Design review of a minibinder against a Burkholderia ubonensis Fis family regulator

The target is a Fis family transcriptional regulator from Burkholderia ubonensis, or possibly one domain of it.

Target sequence: MRKNPFGGRRPLTKTQLLPLPTDYVRRLSLKHHLALAVLRDGRGDVDSLSTLLNVVALAYQLDAAETGPADSARFRCAKQALEACVARAERGEPFTLTVAERAAIAPVLVHHDAQLARVPSHRYLEALERVAVRNVF

The binder has 94 residues and starts as: DIEERVIRFLEEIGEEFDPDFAEVVRFAIEQIREAAEELNEEEFLRFLREVIEEFIEVLEKLFKGSEEFDEFLEIAEELLEDIDEELEELRRRR

Modelled complex:
Amino acid sequence: MRKNPFGGRRPLTKTQLLPLPTDYVRRLSLKHHLALAVLRDGRGDVDSLSTLLNVVALAYQLDAAETGPADSARFRCAKQALEACVARAERGEPFTLTVAERAAIAPVLVHHDAQLARVPSHRYLEALERVAVRNVF
Amino acid sequence: DIEERVIRFLEEIGEEFDPDFAEVVRFAIEQIREAAEELNEEEFLRFLREVIEEFIEVLEKLFKGSEEFDEFLEIAEELLEDIDEELEELRRRR
Repeated sequence: MRKNPFGGRRPLTKTQLLPLPTDYVRRLSLKHHLALAVLRDGRGDVDSLSTLLNVVALAYQLDAAETGPADSARFRCAKQALEACVARAERGEPFTLTVAERAAIAPVLVHHDAQLARVPSHRYLEALERVAVRNVF
Repeated sequence: DIEERVIRFLEEIGEEFDPDFAEVVRFAIEQIREAAEELNEEEFLRFLREVIEEFIEVLEKLFKGSEEFDEFLEIAEELLEDIDEELEELRRRR
């Protein structure tokens, strides 16, 4: 039986240590803010909610990795706001966020914009993997 | 100036579909202005193209069939054509 002699500790490439490309970050941030905008008027859909739920989860993972174990209350509030919208939509109501729900979500998007601007590429990819594993299970 | 034309296009979206888009339009305009200082000409034109496409995709989903969307789509198609012409010209010079 062969084992990887590095034990999963491969050297990072130069690209993996660099921040994400600036144009990519700006496009991601725009997509996130557009997803929030469409949910204001009840014209969003499951994809808009899914995008924002993934952004909130990713923002939490990046924040936790950067600062260690910390109170995640604002991320939980934003997640709960989006889940409340999902629950209403499941009852046949429009995909509309309340003013209070938007107020809970928008600051997380702004926080995530700053995270994207500074995070090394490998940290971003690790956080994406953690979000994807949670969503699968 | 293509940058100014794209900004005006976005401002008109924010005016027409307020309050749905006023905030995200301001965000997008800020991103354009910062990108203009950070990106080279080719990268900047590609970013402008992406911004137009993202807004039109959302407007189509929400407002397809309206006269307002048809007008914005026509303007967007003209901008995209002009951006693509600039990009092609840049490639010929390099």

The site is largely helical. The target's Leu30, Leu34, Ala37 and Val38 form a nonpolar strip, with Arg26 and Arg27 toward one end and Arg40, Asp41, Arg43 and Asp45 toward the other. The binder meets it with its second and third helices. All structures and binding effects described here, however plausible, are computed and have not been measured.

Each variant is built on and compared with the current lead, which at first is the starting design.

When Phe27 to Arg and Phe55 to Leu are introduced together, predicted binding declines sharply. The binder's Phe27, on helix 2, lies against the target's Ser29, Leu30 and His33, while Phe55, on helix 3, covers the target's Leu30 and Leu34. The variant has no reliable bound arrangement. Losing both rings around one leucine is a plausible cause, but their shares cannot be separated.

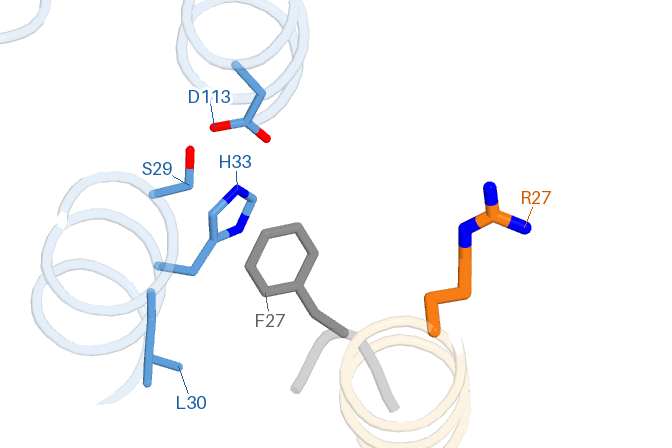
Phe27 to Arg, laid onto the earlier design's pose near the target's Ser29, Leu30, His33 and Asp113, with the old side chain gray, the new one orange and target residues blue. Each close-up shows one of several predicted models, with close polar atoms joined by dashes; the text goes by what most predictions agree on, which may be fewer bonds.

The Phe55 to His variant is set against the current lead, and its predicted binding is far inferior. No dependable placement on the target emerges. Histidine keeps a ring but is smaller and more polar, which probably makes it a poor cover for the target's Leu30 and Leu34.

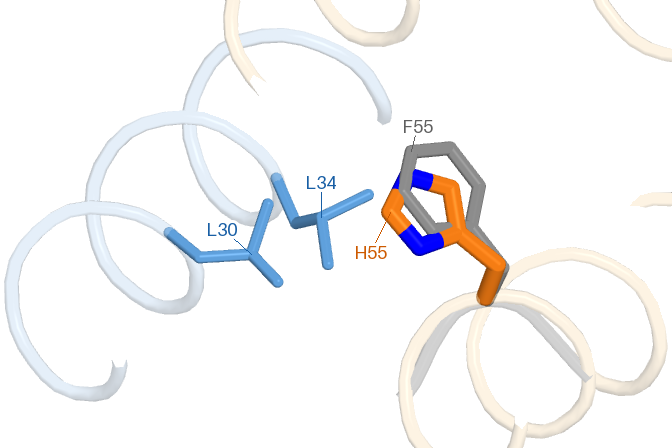
Phe55 to His, laid onto the earlier design's pose beside the target's Leu30 and Leu34.

If the binder takes on Phe55 to Gln, its engagement is expected to be severely impaired. Again the complex cannot be placed with confidence. The two leucine side chains offer an amide no hydrogen-bonding partner, and the results so far suggest that this position needs a large nonpolar group.

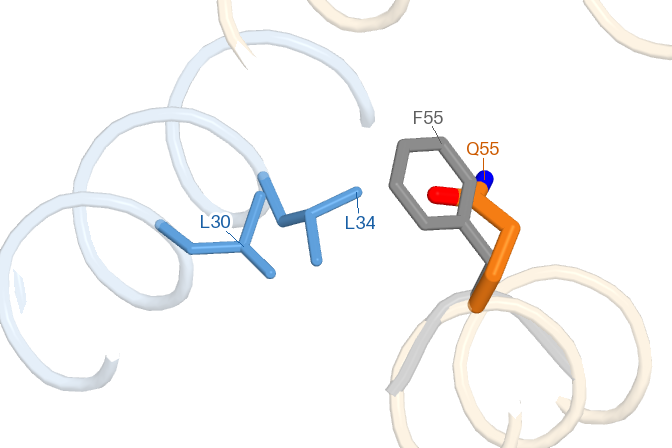
Phe55 to Gln, laid onto the earlier design's pose beside the target's Leu30 and Leu34.

Once Phe21 to Gln and Glu38 to Leu are made, the binder is predicted to bind much more loosely. Both sit on helix 2, where Phe21 rests on the target's Leu34 and Glu38 forms a salt bridge with the target's Arg26. The variant gives up a nonpolar contact and a charge pair at once, and either loss could explain its uncertain position on the target.

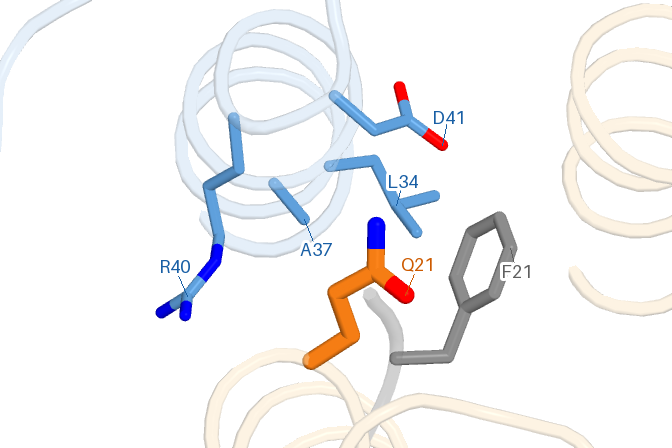
Phe21 to Gln, with the target's Leu34, Ala37, Arg40 and Asp41.

For Val24 to Thr with Glu38 to Leu, computed binding deteriorates badly. The binder's Val24, on helix 2, nestles among the target's His33, Leu34 and Ala37. Threonine has a similar shape but brings a hydroxyl into that mostly nonpolar spot. No trustworthy complex results, although the accompanying loss of Glu38 could be enough to account for that.

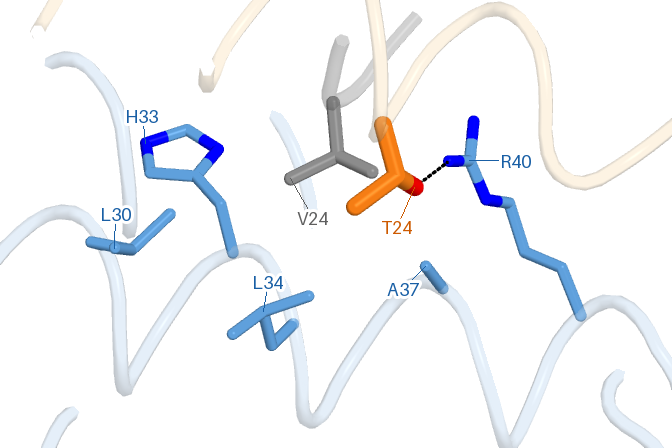
Val24 to Thr, with the target's Leu30, His33, Leu34, Ala37 and Arg40.

Put simply, Glu38 to Arg is predicted to make the binder stick far less tightly. This replacement alone leaves the bound arrangement in doubt. It puts a positive charge where an acid paired with the target's Arg26, so attraction presumably turns into repulsion.

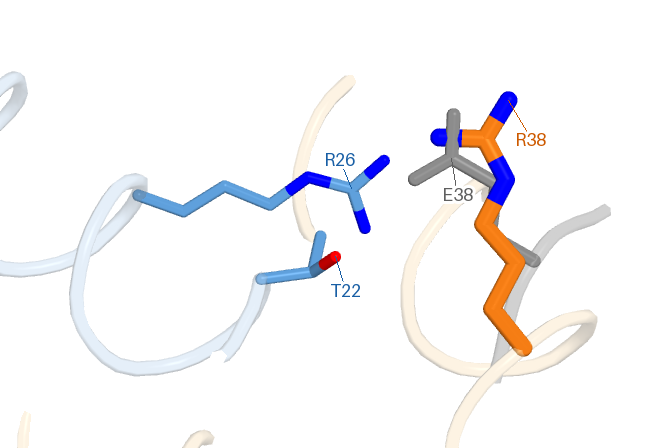
Glu38 to Arg, with the target's Thr22 and Arg26.

When Pro19 to Glu is introduced, modelled binding declines. The binder's proline, at the start of helix 2, leans on the target's Arg40. Glutamate might seem a natural partner for arginine, but it makes no lasting contact with the target. A new backbone hydrogen bond from the binder's Leu62 to the target's Arg43 does not make up the difference.

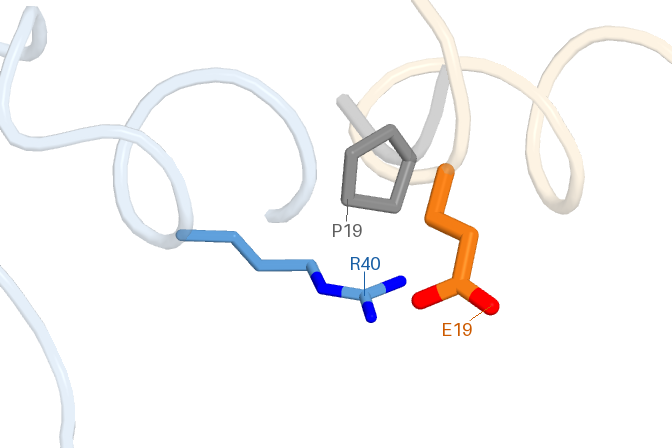
Pro19 to Glu, with the target's Arg40.

The variant combining Val24 to His and Glu38 to Tyr proves far inferior to the current lead in predicted binding. It has no convincing bound position. Histidine may be too bulky or polar for the space by the target's Leu34 and Ala37, and tyrosine cannot supply the charge that paired with the target's Arg26. Either could be responsible.

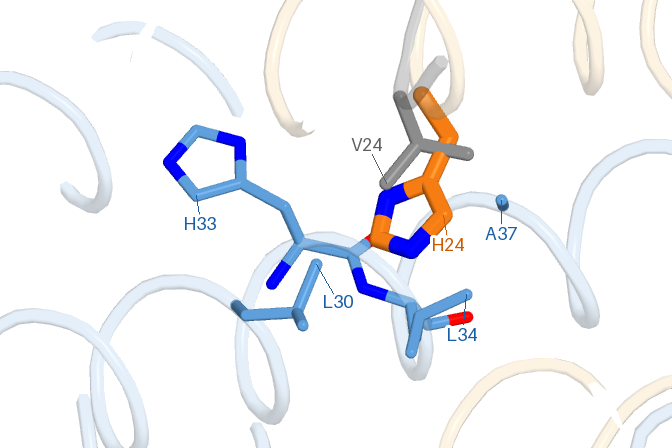
Val24 to His, laid onto the earlier design's pose among the target's Leu30, His33, Leu34 and Ala37.

If the binder takes on Val24 to Asn and Gln31 to Trp, its engagement will likely be greatly impaired. Asparagine puts a polar group into valine's nonpolar seat, while tryptophan replaces the helix 2 glutamine that hydrogen bonds to the target's Arg26. The modelled complex is too uncertain to show which matters more.

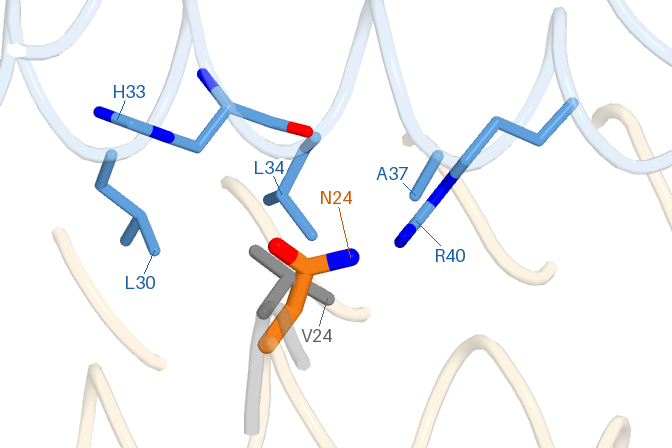
Val24 to Asn, with the target's Leu30, His33, Leu34, Ala37 and Arg40.

With Val24 to Ile and Ala35 to Pro in place, the binder is expected to bind much more loosely. Isoleucine is a modest enlargement of valine. The binder's Ala35 only grazes the target's Arg26, but proline there could distort helix 2 near the acids that hold this arginine. No credible complex emerges, and the pairing says little about isoleucine itself.

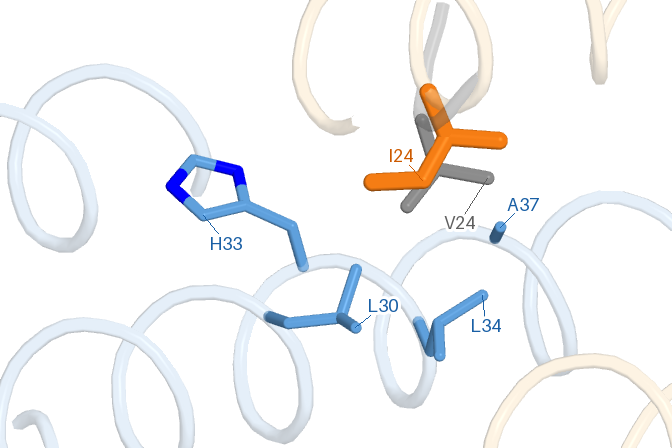
Val24 to Ile, with the target's Leu30, His33, Leu34 and Ala37.

For Phe47 to Leu with Glu50 to Lys, both on helix 3, predicted binding deteriorates. Phenylalanine lies on the target's Arg26, whereas leucine touches Arg27 instead. Lysine keeps glutamate's contact with the target's Arg27 but brings a like charge to it, so either replacement could be costly. Elsewhere, the binder's Glu23 gains a salt bridge to the target's Arg40, Pro19 loses its packing there, and Asp18 comes close to the similarly charged Asp41 of the target.

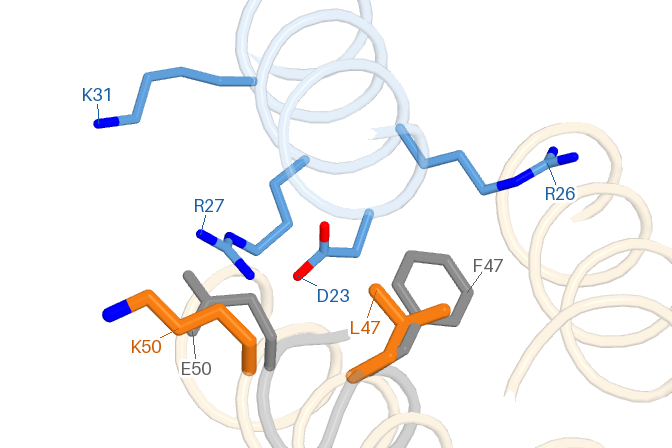
Phe47 to Leu and Glu50 to Lys, with the target's Asp23, Arg26, Arg27 and Lys31.

In short, Glu38 to Pro makes the modelled binder stick far less tightly. The salt bridge to the target's Arg26 disappears, and proline forms no stable contact in its place. The binder's Pro19 and Glu54 also lose their packing on the target's Arg40 and Leu30, respectively. Proline may disturb the helix, but every replacement tried at 38 removes the acid, which points to the charge as important.

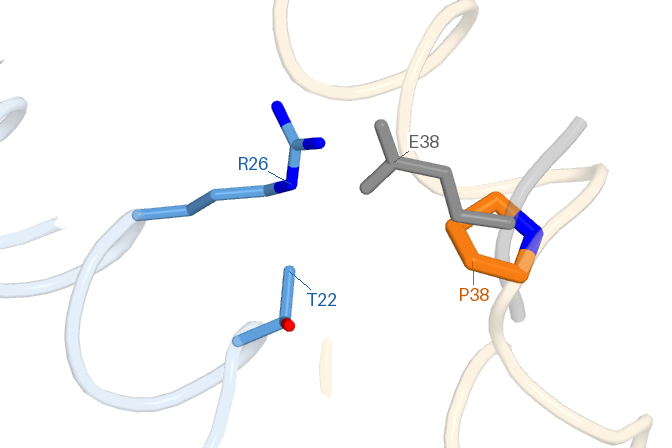
Glu38 to Pro, with the target's Thr22 and Arg26.

When Leu62 to Tyr is introduced, predicted binding declines. The leucine, late in helix 3, touches the target's Val38 and Arg43. Tyrosine keeps Arg43 and both packs against and hydrogen bonds to the target's Asp41, but it leaves Val38. The binder's Pro19, Glu54 and Phe63 lose packing too, suggesting that the larger ring earns its hydrogen bond by unsettling the wider fit.

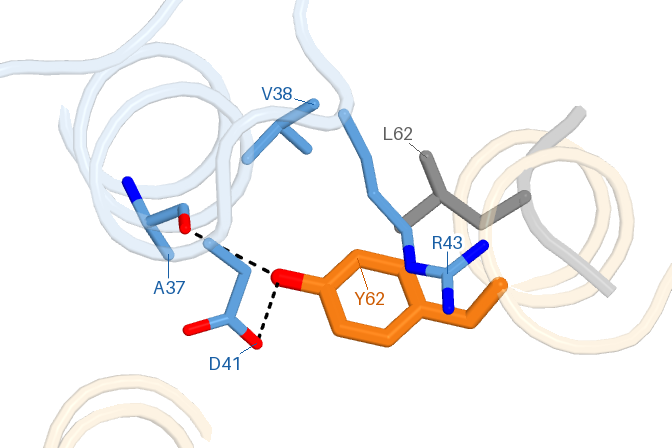
Leu62 to Tyr, with the target's Ala37, Val38, Asp41 and Arg43.

The variant combining Glu54 to Gln and Phe63 to His is set against the current lead, and its predicted binding is superior. On helix 3, Glu54 lies against the target's Leu30 and Lys31 and forms a salt bridge with the lysine. Glutamine gives up that bridge, hydrogen bonds to the target backbone at Arg27 and Lys31, and packs against Leu30 and Leu34. Its amide can donate hydrogen bonds, as a charged glutamate cannot, which may explain the gain.

The credit remains shared, however. His63 makes no persistent contact where phenylalanine touched the target's Arg43, and the binder's Pro19 loses its packing on the target's Arg40. Both replacements are carried forward as the current lead.

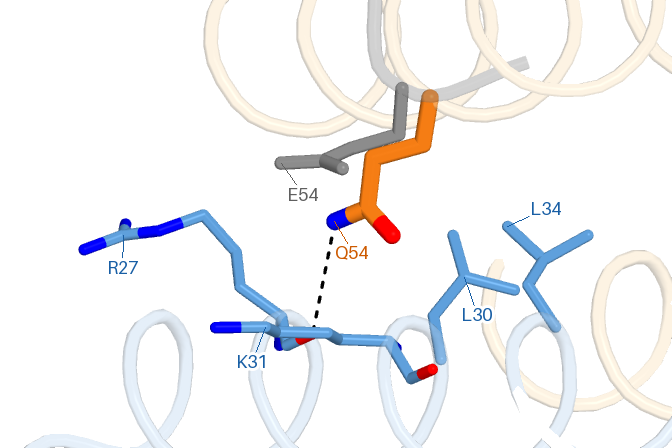
Glu54 to Gln, with the target's Arg27, Leu30, Lys31 and Leu34.

If this lead takes on Val58 to Leu, its engagement is expected to be severely impaired. The valine, on helix 3, sits on the target's Leu34, while the longer leucine reaches Val38 instead. Nonpolar character is apparently not enough here, and the compact shape that meets Leu34 seems to matter.

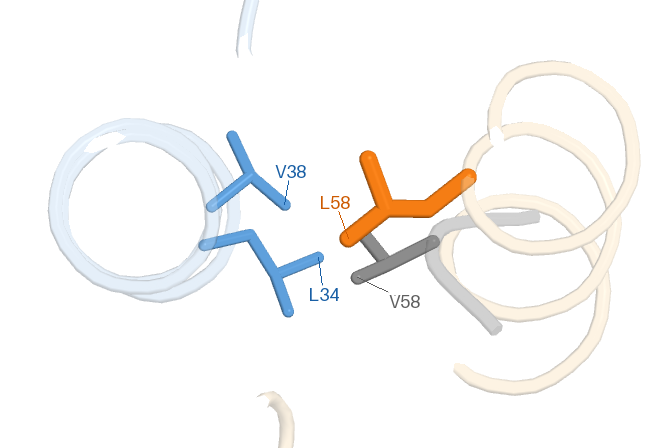
Val58 to Leu, with the target's Leu34 and Val38.

Once Pro19 to Glu is made in the current lead, the binder is predicted to bind more loosely. In this background the proline's backbone hydrogen bonds to the target's Arg40, and glutamate again holds no steady contact. Proline's rigidity may help position the start of helix 2, which would fit both results.

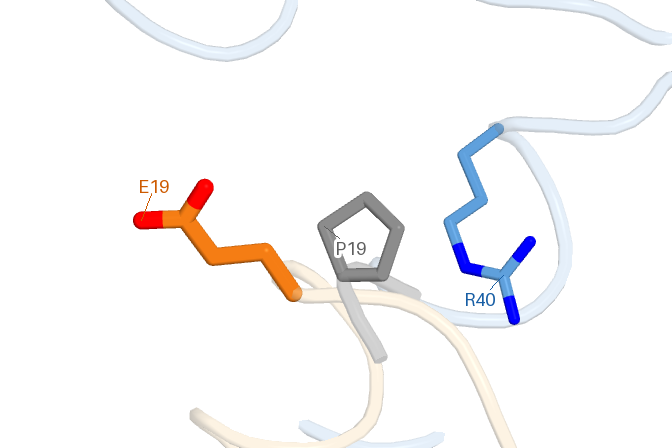
Pro19 to Glu in the current lead, with the target's Arg40.

For Leu62 to Ile, computed binding improves. Both side chains rest on the target's Arg43, so the contacts do not explain the gain. Taken with the tyrosine result, it suggests a preference for a moderately sized aliphatic residue. Ile62 joins the current lead.

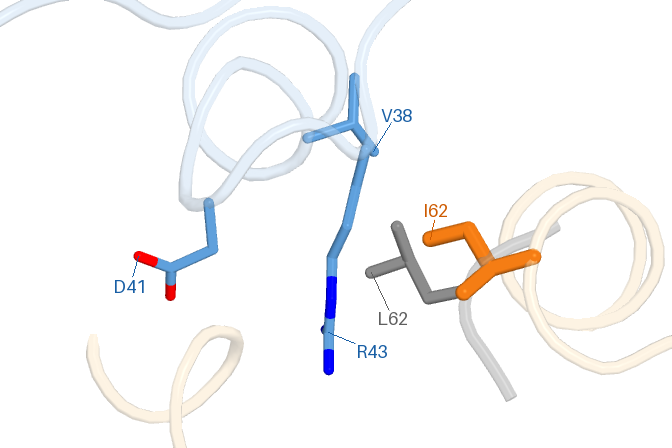
Leu62 to Ile, with the target's Val38, Asp41 and Arg43.

Put simply, Gln54 to Trp is predicted to make the binder stick far less tightly. In the current lead, glutamine hydrogen bonds to the target backbone at Arg27 and Lys31 and packs on Leu30 and Lys31. Tryptophan abandons these for the target's Leu34 and Val38, and the binder's Phe55 loses touch with Leu34. The binder's Leu39 gains contact with the target's Asp23, and Glu50 a salt bridge to the target's Arg27, but these apparently cannot offset the lost hydrogen bonds and the added bulk.

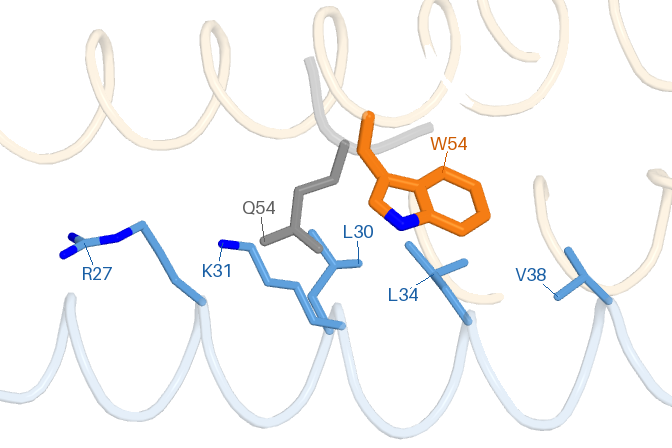
Gln54 to Trp, with the target's Arg27, Leu30, Lys31, Leu34 and Val38.

When Val24 to Ile and Glu50 to Asp are introduced together, predicted binding improves. Ile24 keeps valine's contacts with the target's His33, Leu34 and Ala37, perhaps filling the space more fully, and Asp50 stays against the target's Arg27. The binder's Asp20, Phe21 and Glu23 gain contacts with the target's Asp41, Arg43 and Arg40, respectively, the last a salt bridge. Meanwhile its Phe21, Phe27 and Phe55 lose packing on the target's Ala37, Ser29 and Leu34, respectively.

Neither replacement can be credited alone, and both are kept. The result suggests that Ala35 to Pro was the main problem in the earlier Ile24 variant, though the backgrounds differ.

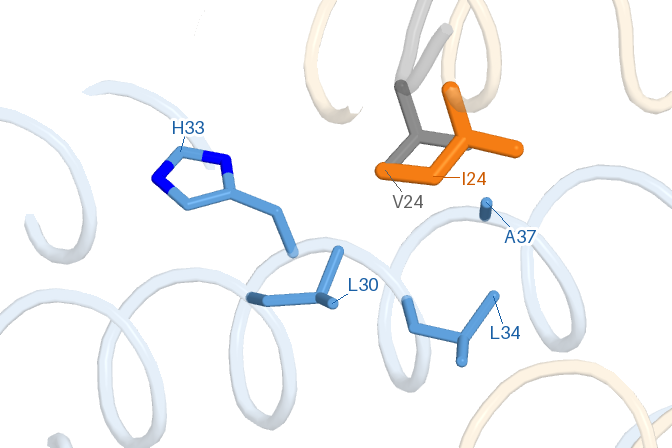
Val24 to Ile, with the target's Leu30, His33, Leu34 and Ala37.

This lead is the best design overall. It carries Val24 to Ile, Glu50 to Asp, Glu54 to Gln, Leu62 to Ile and Phe63 to His. Its interface is modelled with confidence, and its predicted binding is far better than that of the starting design.

Final sequence: DIEERVIRFLEEIGEEFDPDFAEIVRFAIEQIREAAEELNEEEFLRFLRDVIEQFIEVLEKIHKGSEEFDEFLEIAEELLEDIDEELEELRRRR

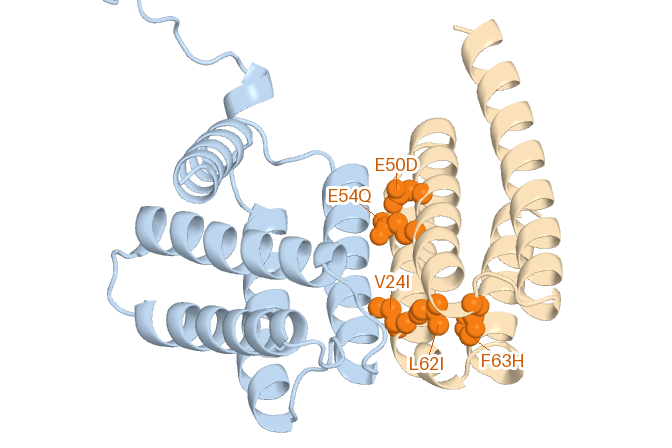
The whole final complex, with the target pale blue, the binder pale orange and side chains that differ from the start shown as orange spheres.

The predictions favor a closely fitted nonpolar surface over the target's Leu30, His33, Leu34 and Ala37. On the binder, that means phenylalanine at 55, valine at 58 and a branched nonpolar residue such as isoleucine at 24. Phe21 and Phe27 complete the surface, though neither was replaced alone.

Around it, they favor an acid at binder position 38, joining Gln31 and Glu34 at the target's Arg26. Proline is preferred to glutamate at 19, and isoleucine at 62 suits the target's Arg43. On evidence from paired replacements, they also favor Phe47 and an acid at 50 near the target's Arg26 and Arg27, and Gln54 to reach the target backbone. The final model adds salt bridges from the binder's Asp18 to Arg43, Glu23 to Arg40, and Lys61 to Asp45 and Asp47, none of them tested directly.

The predictions disfavor polar residues at 55, positive charges facing the target's Arg26 and probably Arg27, proline in the later part of helix 2, and extra bulk at 54, 58 or 62. The gains all come from variants that keep side chains close to their original size.